The binder covers a mostly helical face of UPF0346 protein ASO14_1833, from Bacilli. A helix near the target's C-terminus supplies much of this surface, mixing hydrophobic side chains with acidic ones, and aromatic residues from other helices lie alongside. The binder is a nanobody, numbered sequentially along its chain. All structures and binding effects described here come from computation, not from measurement.

Target sequence: MRHSFYQFALTYRGGGKNDVFARFAEAMFLDHTFPKQSEDFDELSRYIEEAADPDMTAITFDDFWVLYVEREK

Starting binder: QVQLVESGGGLVQAGGSLRLSCVVSGSDLSKLAIGWYRQAPGKQRELVAAILLSGSTYYVDSVKGRFTISKDNAKKTVYLQMNSLKPEDTADYFCNLLSRSRDEPKVWGQGTQVTVSS

A model of the two together, with the target as the first chain:
């Protein structure tokens, strides 16, 4: 069964302070307006760029999305 | 059209080390995300390590601290350094591109066999 990107990324919460994926996941969790049901890379990428959060970055999102696709087939 | 060729496998005793090589041609390695996968007999192929677009790395829990992925853009090569090998690491090892799309089928090479004896 395939999880959403939001659900997949939440599994990285609680990681180390130097783990960019953990930092992304925490920032995402704290963002009450995050599009939790979106499966559209371009929509999420634009949202993240507009949010301009120091931890929820487009660079990390690009990496995270690739991992999501590979692991949640 | 990107081509990836694996090498460096072999037979090694438990506790030993091997370095696998993945030579990448047909594209600029600095713009690619590359993963090492393994497949044991009767099992599905699994991603074990990746070097991502930003240069960040990923490792499956079972190899963390033992395997290191790296790349050399000048040699167009991605390496998997495997230390403290265990019999459970016995598998065919493959490299391939990581993709943003689930609908893009992967094309696999011959792979390189790693056999870890106790």
């Amino acid at each position: 069964m395939r999880h959403s990107f939001y659900q997949f990324a939440l599994t990285y919460r609680g990681g180390g302070k130097n783990d960019v994926f953990a930092r992304f996941a925490e920032a995402m969790f704290l963002d009450h307006t995050f599009p939790k049901q979106s499966e559209d890379f371009d929509e999420l990428s634009r949202y993240i760029e507009e949010a301009a959060d120091p931890d929820m970055t487009a660079i990390t999102f690009d990496d995270f999305w690739v991992l999501y696709v590979e692991r949640e087939k | 059209q990107v081509q990836l060729v694996e090498s460096g496998g072999g037979l090694v005793q438990a506790g030993g080390s091997l370095r696998l090589s993945c030579v990448v041609s047909g594209s600029d390695l600095s713009k690619l995300a590359i993963g090492w996968y393994r497949q044991a007999p009767g099992k599905q192929r699994e991603l074990v390590a990746a070097i991502l677009l930003s240069g960040s790395t990923y490792y499956v829990d079972s190899v963390k601290g033992r395997f290191t992925i790296s790349k050399d853009n000048a040699k167009k090569t991605v390496y998997l350094q495997m230390n403290s090998l265990k019999p459970e690491d016995t598998a065919d090892y493959f490299c391939n591109l990581l993709s943003r799309s689930r609908d893009e089928p992967k094309v696999w090479g011959q792979g390189t066999q790693v056999t870890v004896s106790s």

At the start, the binder's CDR2 lies against target F21, D63, L67 and R71. CDR3 reaches from target F41 and D62 along the helix to E72, and also touches R2. Binder Y37, in the framework, and K106, in CDR3, both engage target E70. The starting design is the first running best.

## Mutant 1: R102F

R102F is likely to be neutral for binding relative to the running best. In CDR3, the arginine rests against target R2, Y68 and V69 and hydrogen-bonds to Y68 and the E72 backbone. Phenylalanine gives up those bonds but removes the like charge beside R2 and extends the packing to E72 and K73. Binder Y58 and R100 lose some packing, so gains and losses may cancel.

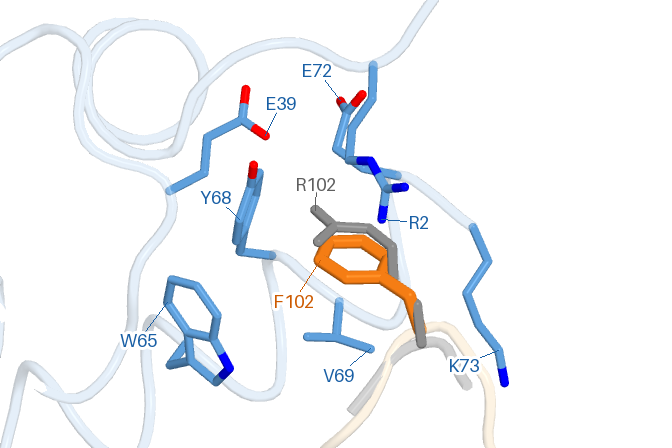
R102F, with the old side chain in gray, the new one in orange and target residues, including R2, Y68 and V69, in blue. Dashes in these pictures mark polar contacts in a single prediction; only those that persist from model to model count as bonds in the text.

## Mutant 2: S101R

The swap S101R is made in CDR3, and the predicted outcome is essentially no change in binding. Serine only grazes target V69, and arginine does little more, brushing V69 and K73. Next door, binder R102 trades its bond to the target's E72 backbone for a salt bridge with E39.

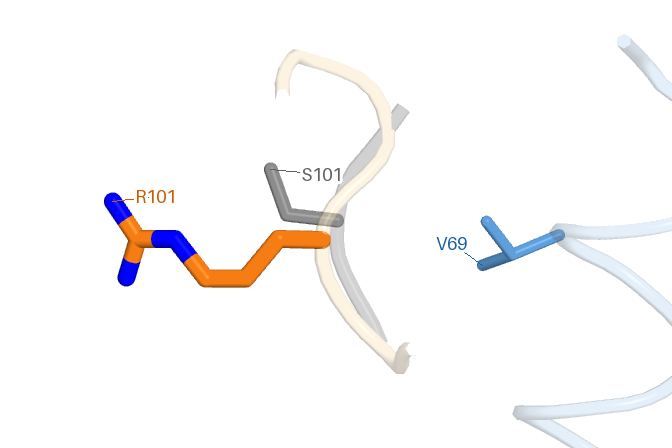
S101R beside target V69.

## Mutant 3: R102G

Under R102G, the interface is expected to become neither stronger nor weaker. Glycine sheds the arginine's packing and hydrogen bonds, leaving a faint touch on target V69, and binder Y58 loses contact with target R71. Despite its many contacts, the arginine seems to add little overall, perhaps because repulsion from target R2 offsets them.

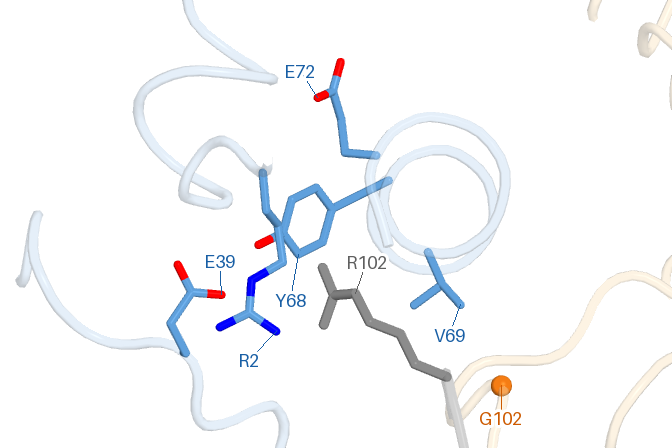
R102G with target R2, E39, Y68, V69 and E72.

## Mutant 4: S54P

Introducing S54P is predicted to lower binding. This CDR2 serine hydrogen-bonds to target D63 through both its side chain and its backbone. Proline has neither a hydroxyl nor a backbone NH to offer a carboxylate, which may explain the decline. The mutant cannot be placed reliably on the target, so its contacts are unknown.

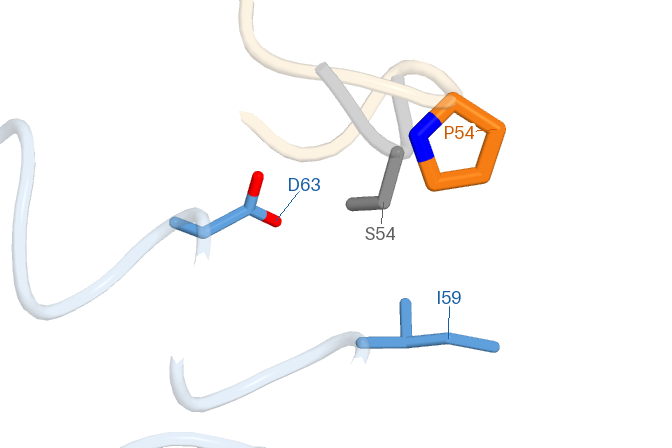
S54P laid onto the earlier design's pose, near target I59 and D63.

## Mutant 5: S101W

S101W is likely to have no real effect on binding. Like arginine before it, tryptophan only skims target V69 and K73. Binder R102 again exchanges its E72 backbone bond for a salt bridge with target E39, and binder Y58 slips off target R71. Position 101 appears too peripheral for extra bulk to matter.

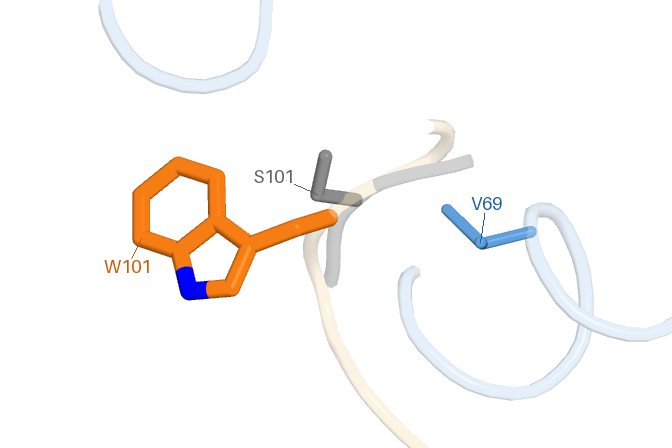
S101W beside target V69.

## Mutant 6: L52Y

The binder receives L52Y, and the computed result is a decline in binding. In CDR2, the leucine sits against target F21, D63 and L67, a largely hydrophobic patch with an acidic edge. The tyrosine mutant yields no dependable pose, so the contacts cannot show whether the ring or its hydroxyl is responsible.

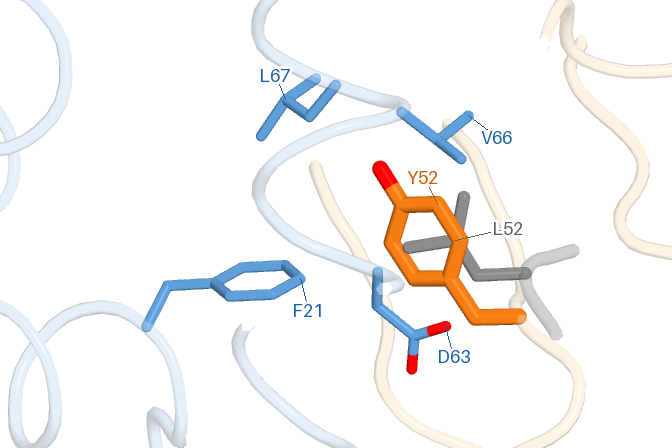
L52Y with target F21, D63, V66 and L67.

## Mutant 7: L52K

Under L52K, the interface is predicted to become much weaker. Lysine might seem a partner for target D63, but it also brings a charge to the spot where leucine covers F21 and L67. Burying that charge is plausibly costly, though the mutant's placement is too uncertain to confirm this.

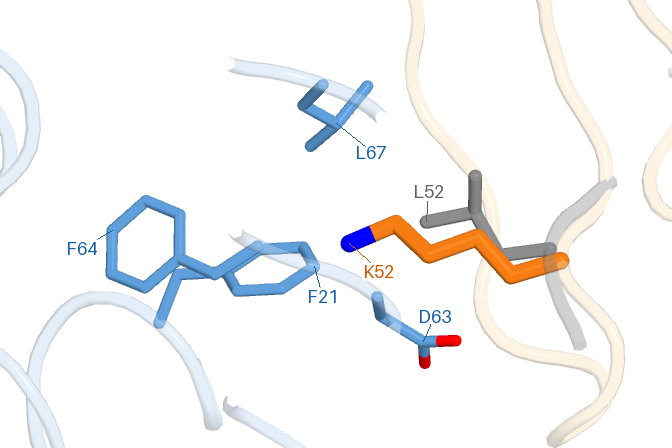
L52K laid onto the earlier design's pose, near target F21, D63, F64 and L67.

## Mutant 8: L52R

Introducing L52R is expected to lower binding sharply, and again no trustworthy pose emerges. Arginine, like lysine, replaces a compact hydrocarbon with a long, charged side chain. Together the two suggest that hydrophobic contact with target F21 and L67 matters more here than an opportunity to pair with D63.

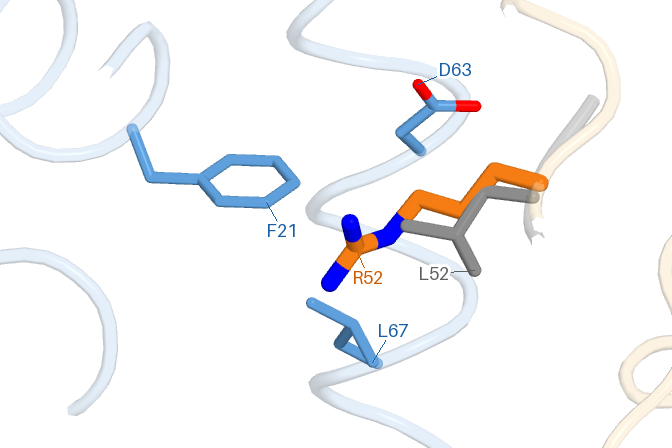
L52R laid onto the earlier design's pose, near target F21, D63 and L67.

## Mutant 9: L52F

L52F is likely to be strongly beneficial for binding. Phenylalanine keeps the leucine's contacts with target F21, D63 and L67 and also reaches V66. Elsewhere, binder S99 gains a backbone hydrogen bond to target E70, while binder L53 loses its backbone bond to D63 and binder R100 its packing against W65.

A larger nonpolar side chain seems to fill the patch better. Since the ring fits, tyrosine's decline probably traces to its hydroxyl. L52F is carried forward as the running best.

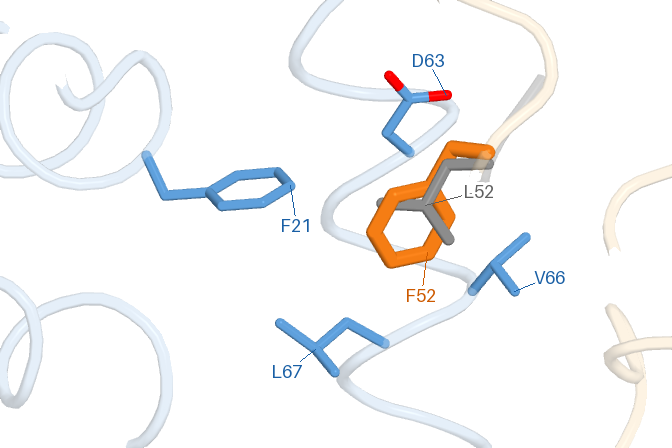
L52F with target F21, D63, V66 and L67.

## Mutant 10: Y58W

The swap Y58W is made in CDR2, and the predicted outcome is an improvement in binding. In the running best, tyrosine lies against target L67 and R71 and hydrogen-bonds to R71. Tryptophan keeps that packing, spreads onto Y12 and F21, and hydrogen-bonds to Y12 instead. The broader indole probably helps by spanning the helix and the aromatics beside it. The running best is now L52F/Y58W.

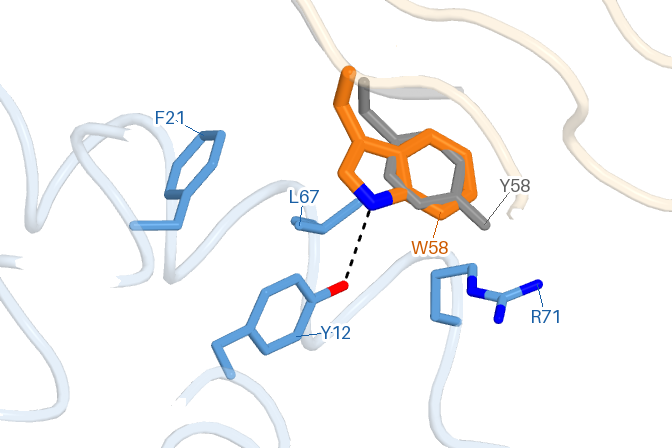
Y58W with target Y12, F21, L67 and R71.

## Mutant 11: L98R

Under L98R, the interface is expected to become far weaker. This CDR3 leucine nestles against target V66 and E70. With arginine, the binder adopts a different pose, where the new side chain forms salt bridges with target E49 and D62, hydrogen-bonds to S45 and touches A58. The original site apparently cannot accommodate it, and the new polar contacts do not compensate.

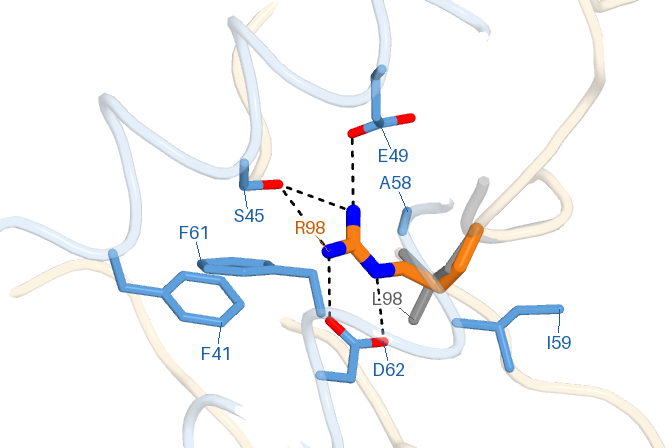
L98R, with the old binder laid onto the new pose, near target S45, E49, A58 and D62.

## Mutant 12: R100L

Introducing R100L is predicted to reduce binding. Leucine preserves this CDR3 residue's packing against target F41 and V66 and its backbone bond to W65, and adds packing against W65. However, binder R102 shifts away from target R2 and Y68 toward K73. The contacts give no clear cause, though losing a positive charge near target D62, the arginine's partner in the starting design, may contribute.

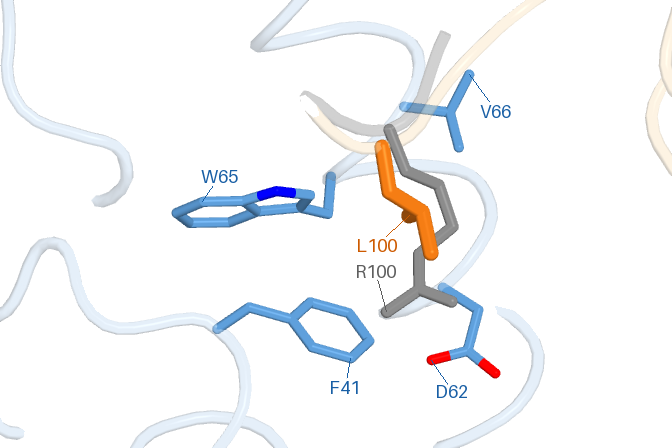
R100L with target F41, D62, W65 and V66.

## Mutant 13: S54K

S54K is likely to be highly detrimental to binding. The serine's hydrogen bond to target D63 disappears, and lysine finds no lasting contact despite its complementary charge. Binder S56 picks up a bond to D63, evidently not enough, while binder R102 loses its packing against target V69. The site seems to call for a short donor in exactly this place.

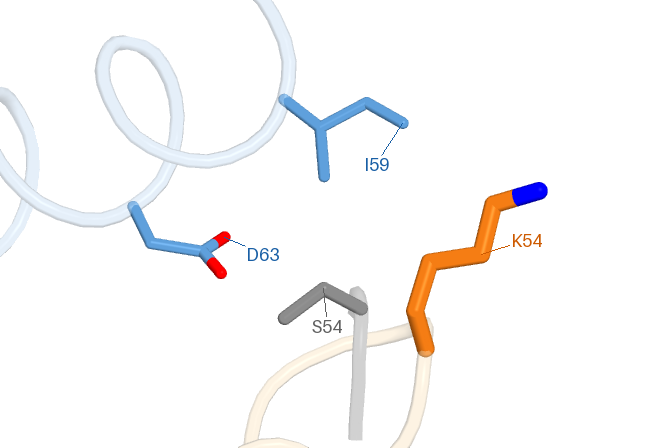
S54K near target I59 and D63.

## Mutant 14: W58H

The binder receives W58H, and the computed result is a steep decline in binding. Histidine still touches target Y12 and L67 but loses F21, R71 and the hydrogen bond to Y12. Binder R102 also comes off target V69. The smaller, more polar ring presumably covers too little of the surface that tryptophan spans.

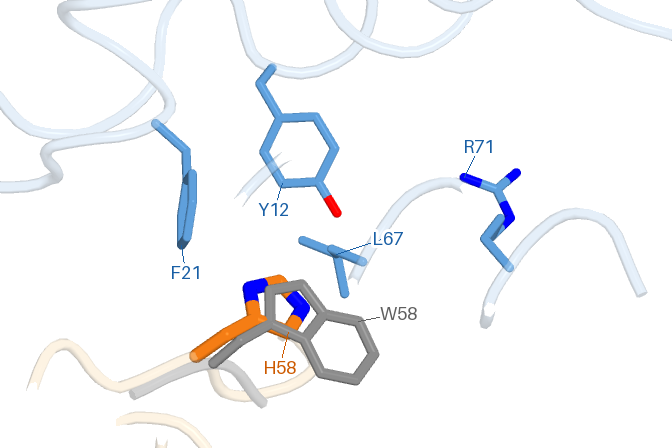
W58H with target Y12, F21, L67 and R71.

## Mutant 15: L53M

Under L53M, the interface is predicted to weaken. Leucine and methionine both make only glancing contact with target D63, so the contacts do not explain the result. One possibility is that leucine helps shape CDR2 between binder F52 and S54.

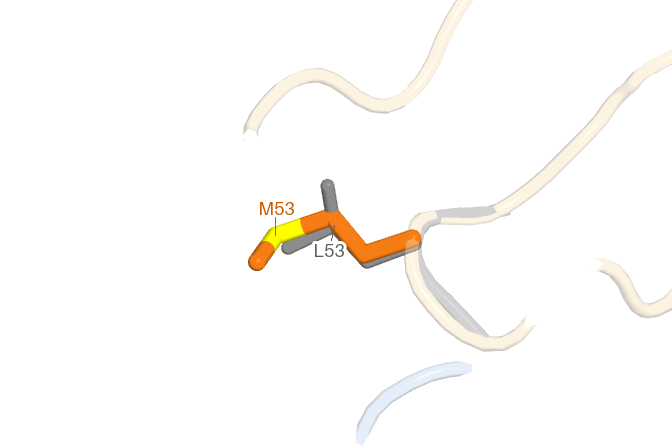
L53M, with no target residue close enough to be drawn.

## Mutant 16: W58F

Introducing W58F is expected to lower binding. Phenylalanine retains the packing against target L67 and R71 but reaches neither Y12 nor F21, and its ring cannot donate a hydrogen bond. The loss is milder than with histidine, which suggests that hydrophobic ring surface counts, with tryptophan's reach and NH adding more.

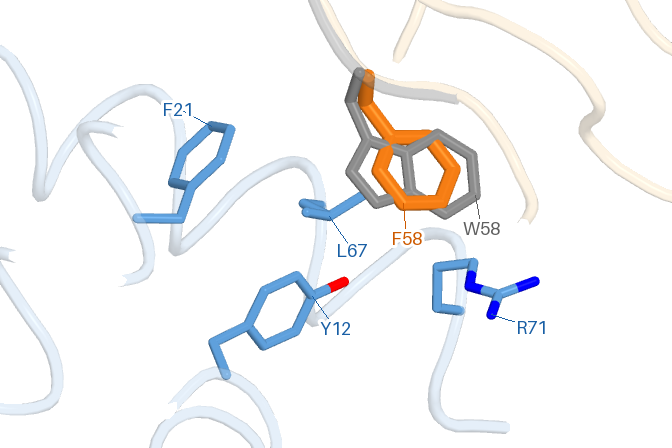
W58F with target Y12, F21, L67 and R71.

## Mutant 17: S54V

S54V is likely to be very damaging to binding. Valine exchanges the hydrogen bond to target D63 for packing against I59, and binder W58 loses contact with target F21. Proline, lysine and valine all lack the serine hydroxyl and all fare worse, which points to its bond with D63 as an anchor.

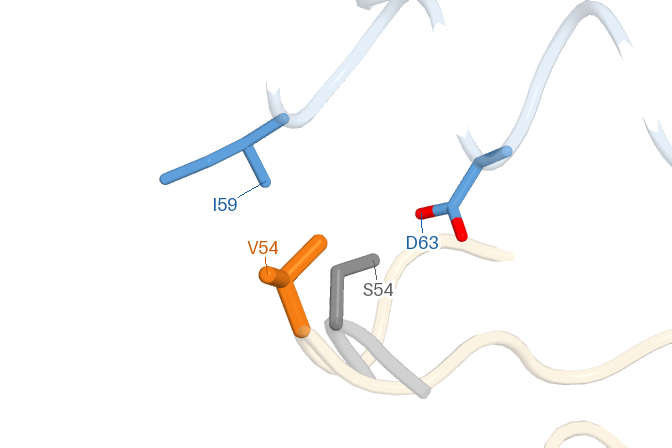
S54V near target I59 and D63.

## Mutant 18: R102F

R102F is now made on the L52F/Y58W background, and the predicted outcome is no appreciable change in binding. Phenylalanine again keeps the packing against target R2, Y68 and V69, adds E72 and K73, and forfeits the bond to the E72 backbone. The like-charge pairing with R2 goes, but another appears between binder K106 and target K73. The swap is not carried forward.

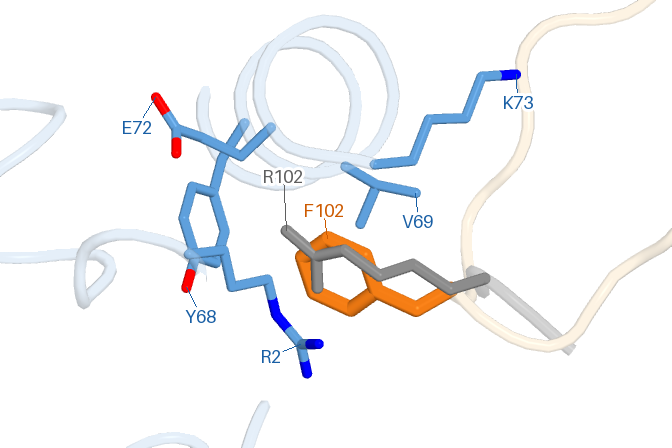
R102F with target R2, Y68, V69, E72 and K73.

## What the target wants

The best design overall is L52F/Y58W, which has a confidently modelled interface and is predicted to bind much better than the start.

Final binder: QVQLVESGGGLVQAGGSLRLSCVVSGSDLSKLAIGWYRQAPGKQRELVAAIFLSGSTWYVDSVKGRFTISKDNAKKTVYLQMNSLKPEDTADYFCNLLSRSRDEPKVWGQGTQVTVSS

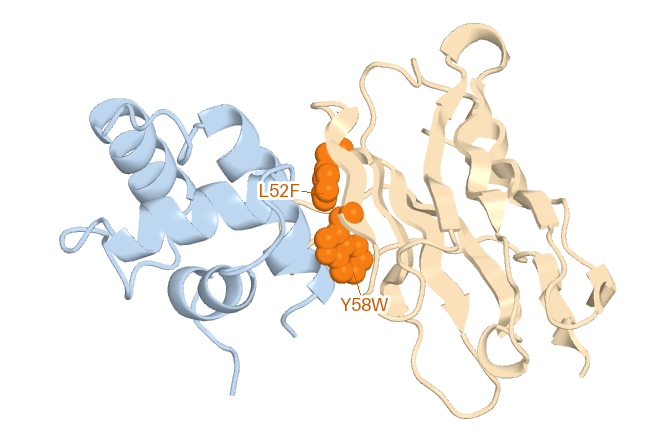
The whole final complex, with the target in pale blue, the binder in pale orange and the side chains that differ from the start as orange spheres.

The predictions favor large aromatics in CDR2 over the target's hydrophobic patch. Binder position 52 does best with phenylalanine, covering target F21, V66 and L67. Position 58 does best with tryptophan, which spans target Y12, F21, L67 and R71 and hydrogen-bonds to Y12. Between them, the predictions favor keeping binder L53, and S54 as a small hydrogen-bond donor to target D63.

In CDR3, they favor leucine at 98 against target V66 and E70, and arginine at 100 beside F41 and W65, though each faced only one alternative. Target E70 is also held by binder Y37, K106 and the S99 backbone, whose importance is untested. Binder positions 101 and 102 accept very different side chains with no predicted gain or loss.

The swaps to avoid are a charge or a ring hydroxyl at binder position 52, a smaller ring at 58, and loss of the serine at 54. Although the target surface offers several acids, placing a positive charge near them at 52, 54 or 98 is predicted to weaken binding sharply.